# Reading a nanobody loop against a DUF4258 domain

The target is a DUF4258 domain-containing protein from Candidatus Woesearchaeota.

Target sequence: MSLRDKILGSEHVRERMEQRNISEKDIDAALNGEEISLDNGSTLRVGEVGDRHPSVVGDDITDYTVFNMTHKELVRYKRKHGAK

Starting nanobody: QVQLQESGGGLVQAGGSLRLSCAASERTDSIYAMGWFRQGPGKEREFAAAIIWSGGSTYYADSVKGRFTISRDNDKNTVYLQMNSLKPDDTAVYYCAAGQDSYFPPEEFEEMYDYWGQGTQVTVSS

Modelled complex:
Amino acid sequence: MSLRDKILGSEHVRERMEQRNISEKDIDAALNGEEISLDNGSTLRVGEVGDRHPSVVGDDITDYTVFNMTHKELVRYKRKHGAK
Amino acid sequence: QVQLQESGGGLVQAGGSLRLSCAASERTDSIYAMGWFRQGPGKEREFAAAIIWSGGSTYYADSVKGRFTISRDNDKNTVYLQMNSLKPDDTAVYYCAAGQDSYFPPEEFEEMYDYWGQGTQVTVSS
């Protein structure tokens, strides 16, 4: 089962997609996007669709969720956690 | 749809205390976490504190650790922020927020909070 199949098969993810106006195309953009490790062990995947950053977070042990990240939030997060 | 209403803001002298309350509307079906964000004059909104509804785990920004305490009343769908040893830098509009996602760090991204209050002003005079 692919990661995409896991994410798009989740009722939780589908609910969040509807609530947050996130399409399957947005999910594909996130899955092909930059991966960032979070302090809690999850992986954040950030897409780019125009000026939007649809994002997927989670790992193989936990389930996943999806949300829209702002560009300013992404820059702030990378600065806080990221830098090489 | 969840509606959040903050109360308890006001003017207080430095070193003083305030207790903020945030009540969710009559029914909230799947809130995972509730928290407080604040926006000071000319600043971007920042995380202050959050509590996980199940289990009661708490999270704090470094700037408020040891001074602020978040708590909840499950029966009333209400969270409280006890703010002690207030400083002028704590002056801000304080926003209550609620999120339904159980899979994200509650302190990391405000975009994961789906419901927001209108805010309550806290002003700390020197």

Every structure and binding effect described here is computed; plausible as they may be, none has been measured.

## The two ends of the CDR3 loop

Problem: D101 sits near the start of the binder's CDR3 loop. The model cannot place the starting nanobody on the target reliably, so D101's partners are unknown. What happens with D101A, which trims the acid to a methyl group?

Solution: The modelled interface deteriorates, so the start remains the best design so far. The mutant has no dependable placement either. Losing a negative charge is a likely reason, though no contact can confirm it.

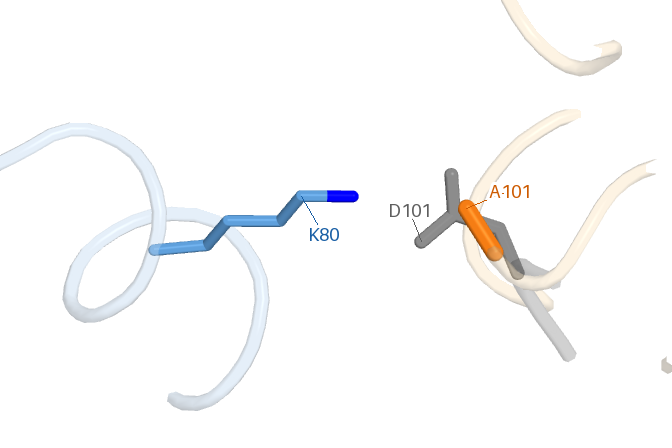
D101A, with the old side chain gray, the new one orange and the target's K80 blue; the old binder is laid onto the new pose. In every panel, a dashed line is a polar contact in that particular model; the description keeps to bonds found in a majority of the models.

Problem: Now take D101G together with F109Y, further along CDR3. Neither old residue has a known partner. Can glycine's flexibility and an added hydroxyl help?

Solution: They don't: the modelled interface deteriorates, and both swaps are dropped. With the pose still uncertain, the pair cannot be separated. Glycine, like alanine, removes the acid, which may be part of the cost.

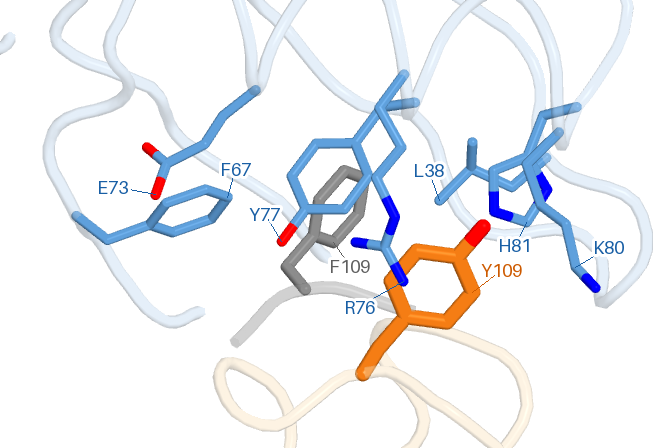
F109Y, with the target's L38, F67, E73, R76, Y77, K80 and H81.

Problem: D114 lies near the far end of CDR3, its contacts equally unresolved. Does D114Q, a longer and neutral side chain, serve as well?

Solution: Here too the modelled interface deteriorates, and D114 stays. No reliable contacts emerge, but the lost negative charge is a reasonable suspect.

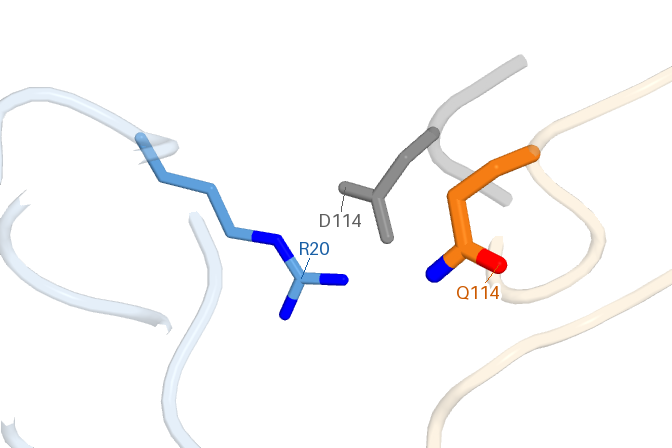
D114Q, with the target's R20.

Problem: What does D101G do alone, with F109 left in place? D101's partners are still unknown.

Solution: On its own, the swap is enough to make the modelled interface deteriorate, and it is not kept. Glycine has no side chain to offer a partner, a plausible reason that the unsettled pose cannot test. F109Y's own effect stays open.

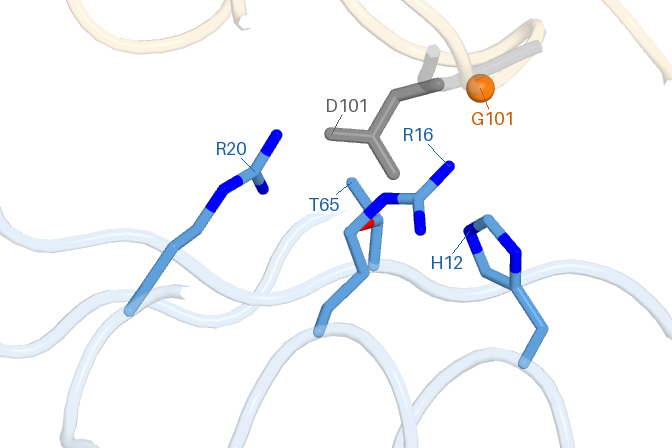
D101G, with the target's H12, R16, R20 and T65.

Problem: Suppose D101 becomes a small polar residue and its neighbour Y103 a smaller ring: D101S + Y103H. Neither old side chain has an established contact. Is polarity enough?

Solution: Not in this pairing. The modelled interface deteriorates, and the starting residues return. Serine is polar but uncharged, which may matter; without a trusted pose, Y103H could equally be responsible.

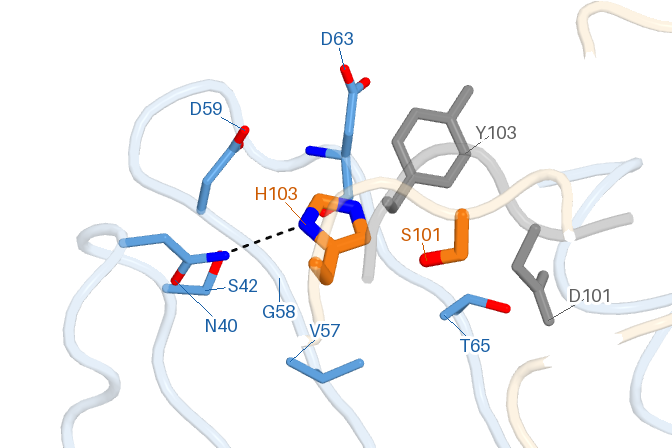
Y103H and D101S, with the target's N40, S42, V57, G58, D59, D63 and T65.

Problem: At the loop's far end, D114A + Y115I replaces an acid and an aromatic ring with two greasy side chains. What the old pair touches is unclear. Would the target welcome them?

Solution: The modelled interface deteriorates, and the best design so far is unchanged. Both swaps remove polar groups, a likely drawback, but nothing shows which one matters more.

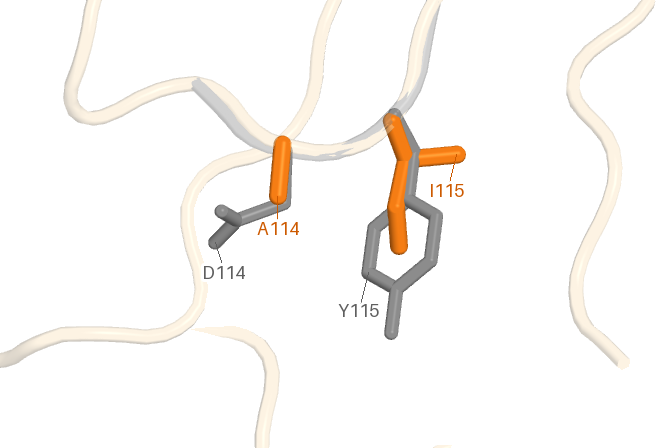
D114A and Y115I, with the old binder laid onto the new pose and no target residue close enough to be drawn.

Problem: D101Y + D114N works on both ends at once, putting a large ring at one and a neutral look-alike of aspartate at the other. Neither aspartate has a known partner. Can the ring make up for the lost charges?

Solution: Apparently not, since the modelled interface deteriorates and both aspartates are restored. Two negative charges go together, which may explain it, but the swaps cannot be judged singly.

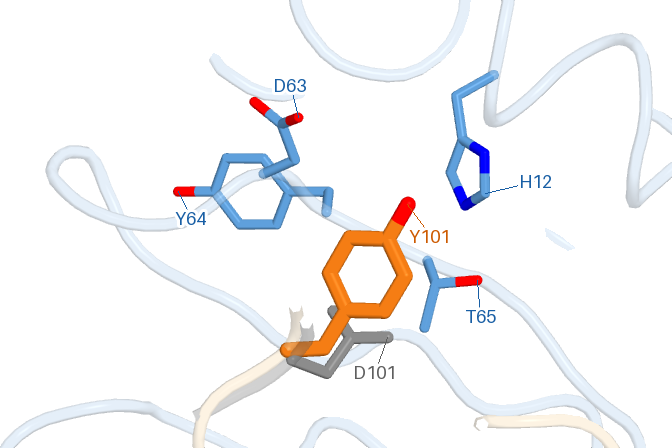
D101Y, with the target's H12, D63, Y64 and T65; the old binder is laid onto the new pose.

## Along the loop, from Q100 to Y115

Problem: Y103E + E108Q adds an acid early in CDR3 and neutralizes one at its middle. The old contacts are unresolved. Does moving the charge matter?

Solution: Barely, if at all: the modelled interface holds steady, and neither swap is carried forward. The total charge is unchanged, which fits, although two opposing effects could also cancel.

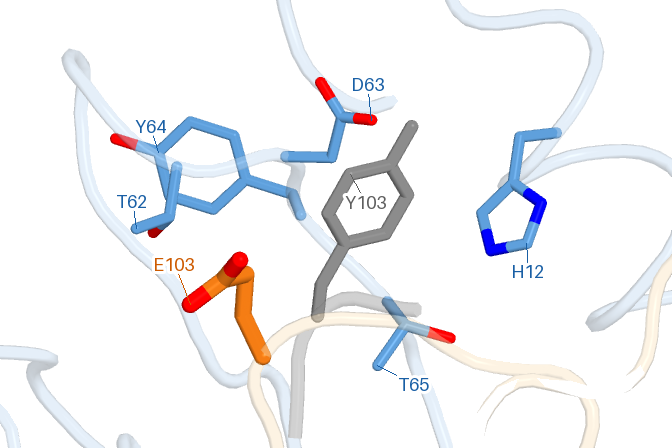
Y103E, with the target's H12, T62, D63, Y64 and T65.

Problem: What if the far end turns from acidic to basic, with D114G + Y115R? The partners of D114 and Y115 remain unknown.

Solution: The modelled interface deteriorates, so D114 and Y115 stay. The reversal of charge is a fair suspect, but the two swaps are not separated.

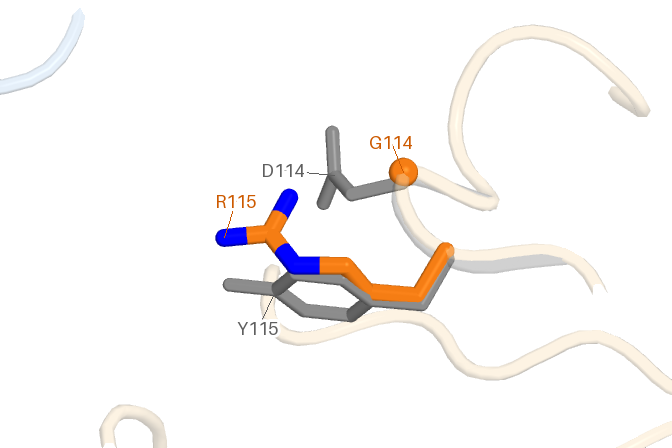
D114G and Y115R, with the old binder laid onto the new pose and no target residue close enough to be drawn.

Problem: Q100L + F109T makes one position greasier and the other smaller and more polar. Neither old residue has a settled contact. Is the trade even?

Solution: It is not; the modelled interface deteriorates and the swaps are discarded. Threonine gives up F109's aromatic surface, a possible reason, with Q100L an equally untested one.

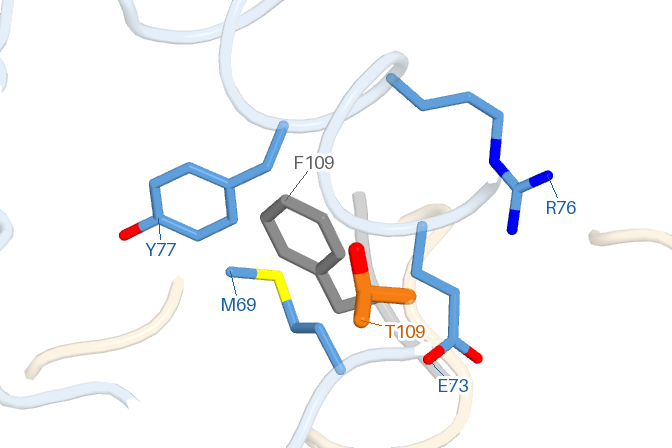
F109T, with the target's M69, E73, R76 and Y77; the old binder is laid onto the new pose.

Problem: D101N + E110Y removes two acids but keeps a polar group at each site. What D101 and E110 touch is not known. Does the loop tolerate this?

Solution: It seems to: the modelled interface stays level, and the best design so far keeps its acids. Asparagine matches aspartate in size and polarity, which may soften the loss, unless E110Y is compensating.

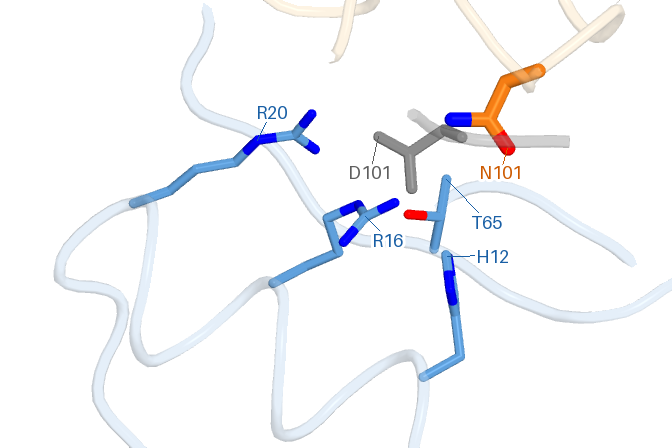
D101N, with the target's H12, R16, R20 and T65.

Problem: E111 follows E110 in an acidic stretch, and its contacts are unresolved too. What does E111S do, exchanging a long acid for a small hydroxyl?

Solution: The modelled interface improves, and E111S joins the best design so far. The pose is now clear enough to read. S111's side chain hydrogen-bonds to the backbone of the target's N68 and to E73, and its own backbone also bonds to E73. A likely reason is that serine sits comfortably beside the acidic E73, where a glutamate would be repelled.

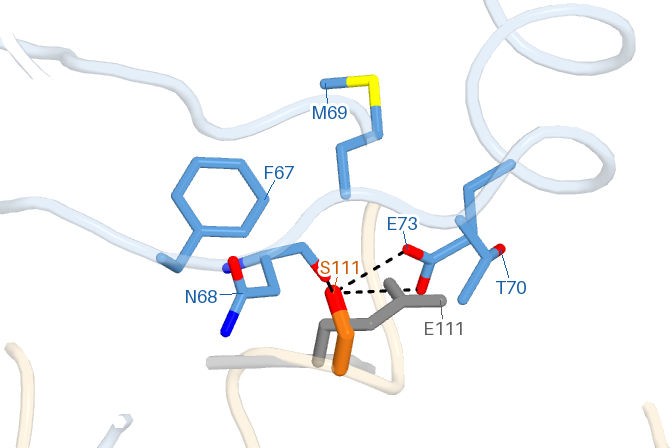
E111S, with the target's F67, N68, M69, T70 and E73.

## Between the target's V57 strand and K80 helix

Problem: In the new best design, Y103 lies against the target's T62, D63, Y64 and T65, while E108 rests on Y77 and forms a salt bridge with K80. What if both become aspartate, Y103D + E108D?

Solution: The modelled interface improves, and both swaps are kept. D103 now sits against V57. D108 keeps the K80 salt bridge and adds a backbone hydrogen bond to R76. F104 gains Y77, while D101 loses a hydrogen bond to H12. The shorter acid at 108 may simply fit better, but the pair shares the credit.

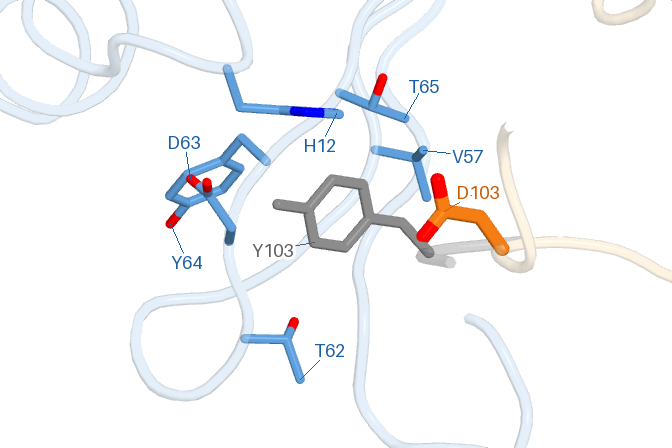
Y103D, with the target's H12, V57, T62, D63, Y64 and T65.

Problem: D103 touches V57, and E110 hydrogen-bonds to E73 through its backbone. Are their side chains needed? D103G + E110A removes most of both.

Solution: The modelled interface deteriorates, and both residues return. The backbone bond at 110 survives, and G103's backbone finds N40. D101 regains H12, D108 meets Y77 and F109 meets L38, but F104 loses L44 and Y77. That lost greasy packing may outweigh the gains; neither swap can be blamed alone.

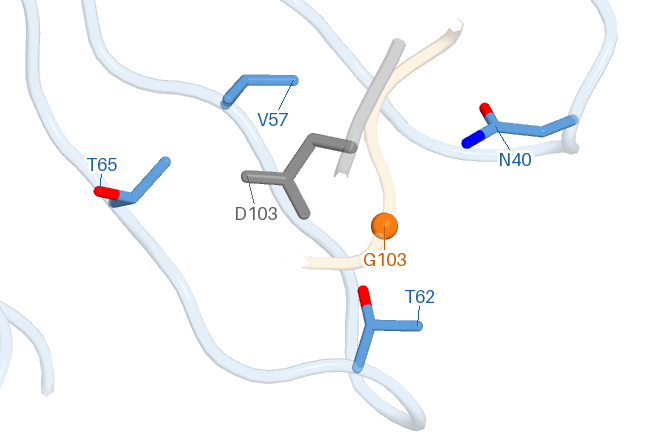
D103G, with the target's N40, V57, T62 and T65.

Problem: D101 now forms salt bridges with the target's R16 and R20, and D103 touches V57. What follows from D101W + D103H, two rings for two acids?

Solution: The modelled interface deteriorates greatly, and the swaps are rejected. W101 leans on H12 and T65, while H103 reaches T62 and bonds to N40 through its backbone. Q100 swaps packing on R16 for a hydrogen bond, and D108 gains Y77. Tryptophan cannot pair with the arginines' charge, a likely cost, though D103H may contribute.

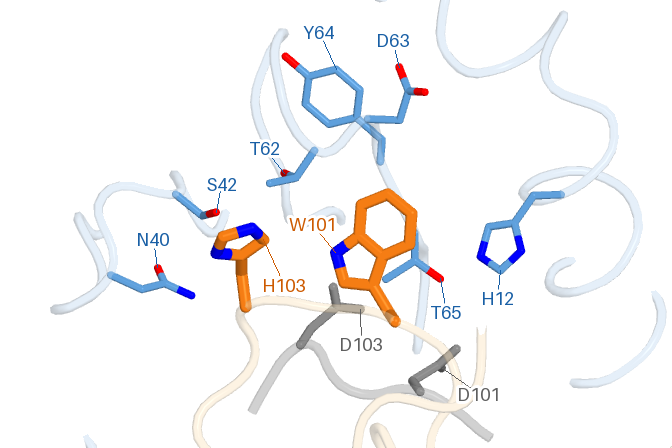
D101W and D103H, with the target's H12, N40, S42, T62, D63, Y64 and T65.

Problem: D108 has its salt bridge with K80 and its backbone bond to R76. Does D108E, the same charge on a longer arm, reach further?

Solution: It reaches further, yet the modelled interface deteriorates, and D108 stays. E108 keeps K80, touches Y77 and bonds to H81, but the R76 bond goes. Nearby, Q100 loses R16, F104 loses L38, and D103 trades V57 for a backbone bond to N40. The extra length probably disturbs the fit around it.

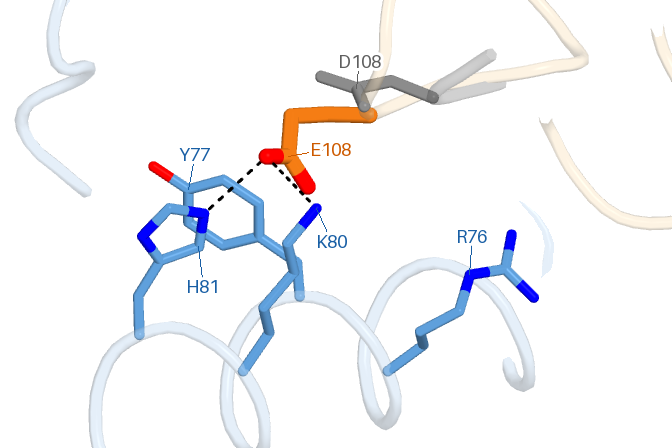
D108E, with the target's R76, Y77, K80 and H81.

Problem: E110's only listed contact is its backbone bond to E73. Should E110N, then, be harmless?

Solution: Far from it: the modelled interface deteriorates greatly, and E110 is retained. The backbone bond persists, so it explains nothing. D101 gains H12, D108 gains Y77 and F109 gains L44, while D103 loses V57 and F104 loses L38 and L44. Lost packing may play a part, but the contacts don't fully account for so large a drop.

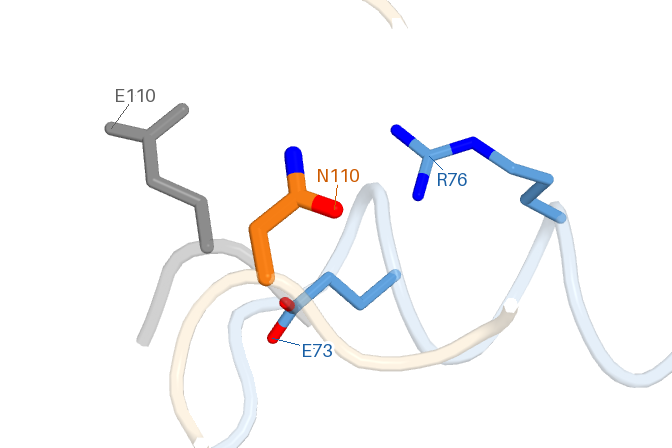
E110N, with the target's E73 and R76.

Problem: Q100 packs against R16, and D103 against V57. What does Q100G + D103H do, clearing one side chain and bringing a polar ring to the other site?

Solution: The modelled interface improves, and both swaps are kept. G100 has no steady partner, and D101 loses its salt bridges with R16 and R20. H103, however, touches V57, G58 and T62, and its side chain hydrogen-bonds to T62 and to the backbone of D63. Histidine's mix of ring and polar groups suits this mixed surface, a plausible reason, though Q100G is not tested alone.

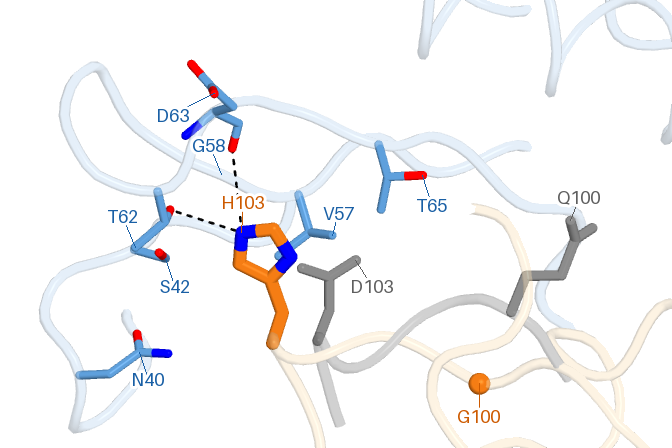
D103H and Q100G, with the target's N40, S42, V57, G58, T62, D63 and T65.

This last mutant is the best overall, with a modelled interface far better than the start's. It carries Q100G, Y103H, E108D and E111S.

Final nanobody: QVQLQESGGGLVQAGGSLRLSCAASERTDSIYAMGWFRQGPGKEREFAAAIIWSGGSTYYADSVKGRFTISRDNDKNTVYLQMNSLKPDDTAVYYCAAGGDSHFPPEDFESMYDYWGQGTQVTVSS

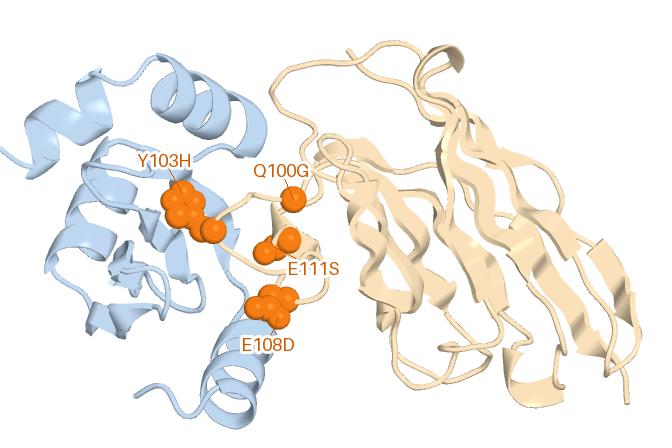
The whole final complex, with the target pale blue, the binder pale orange and the side chains that differ from the start as orange spheres.

## What this target wants from a binder

The predictions favor a CDR3 with a greasy center and well-placed polar groups around it. F104 and F109 fill the center, against L38, L44, V57, F67, M69 and Y77. F104 is never varied, and F109 only in company, so keeping both aromatic is a cautious inference.

Position 111 favors a small polar residue beside N68 and E73. Position 108 favors a short acid facing K80; the longer one fares worse when tested alone. Position 114 also favors an acid, which pairs with R20 in the final model, and every mutant that replaces it does worse.

At 101, aspartate is the safer choice: alanine and glycine each fare worse alone, though asparagine holds level alongside E110Y. Position 103 is more permissive, and histidine does well there beside G100. E110 deserves caution, because E110N is costly for reasons the contacts leave unclear.

What to avoid, then, is stripping acids from 101 or 114, lengthening 108, or judging a residue only by the contacts it makes itself.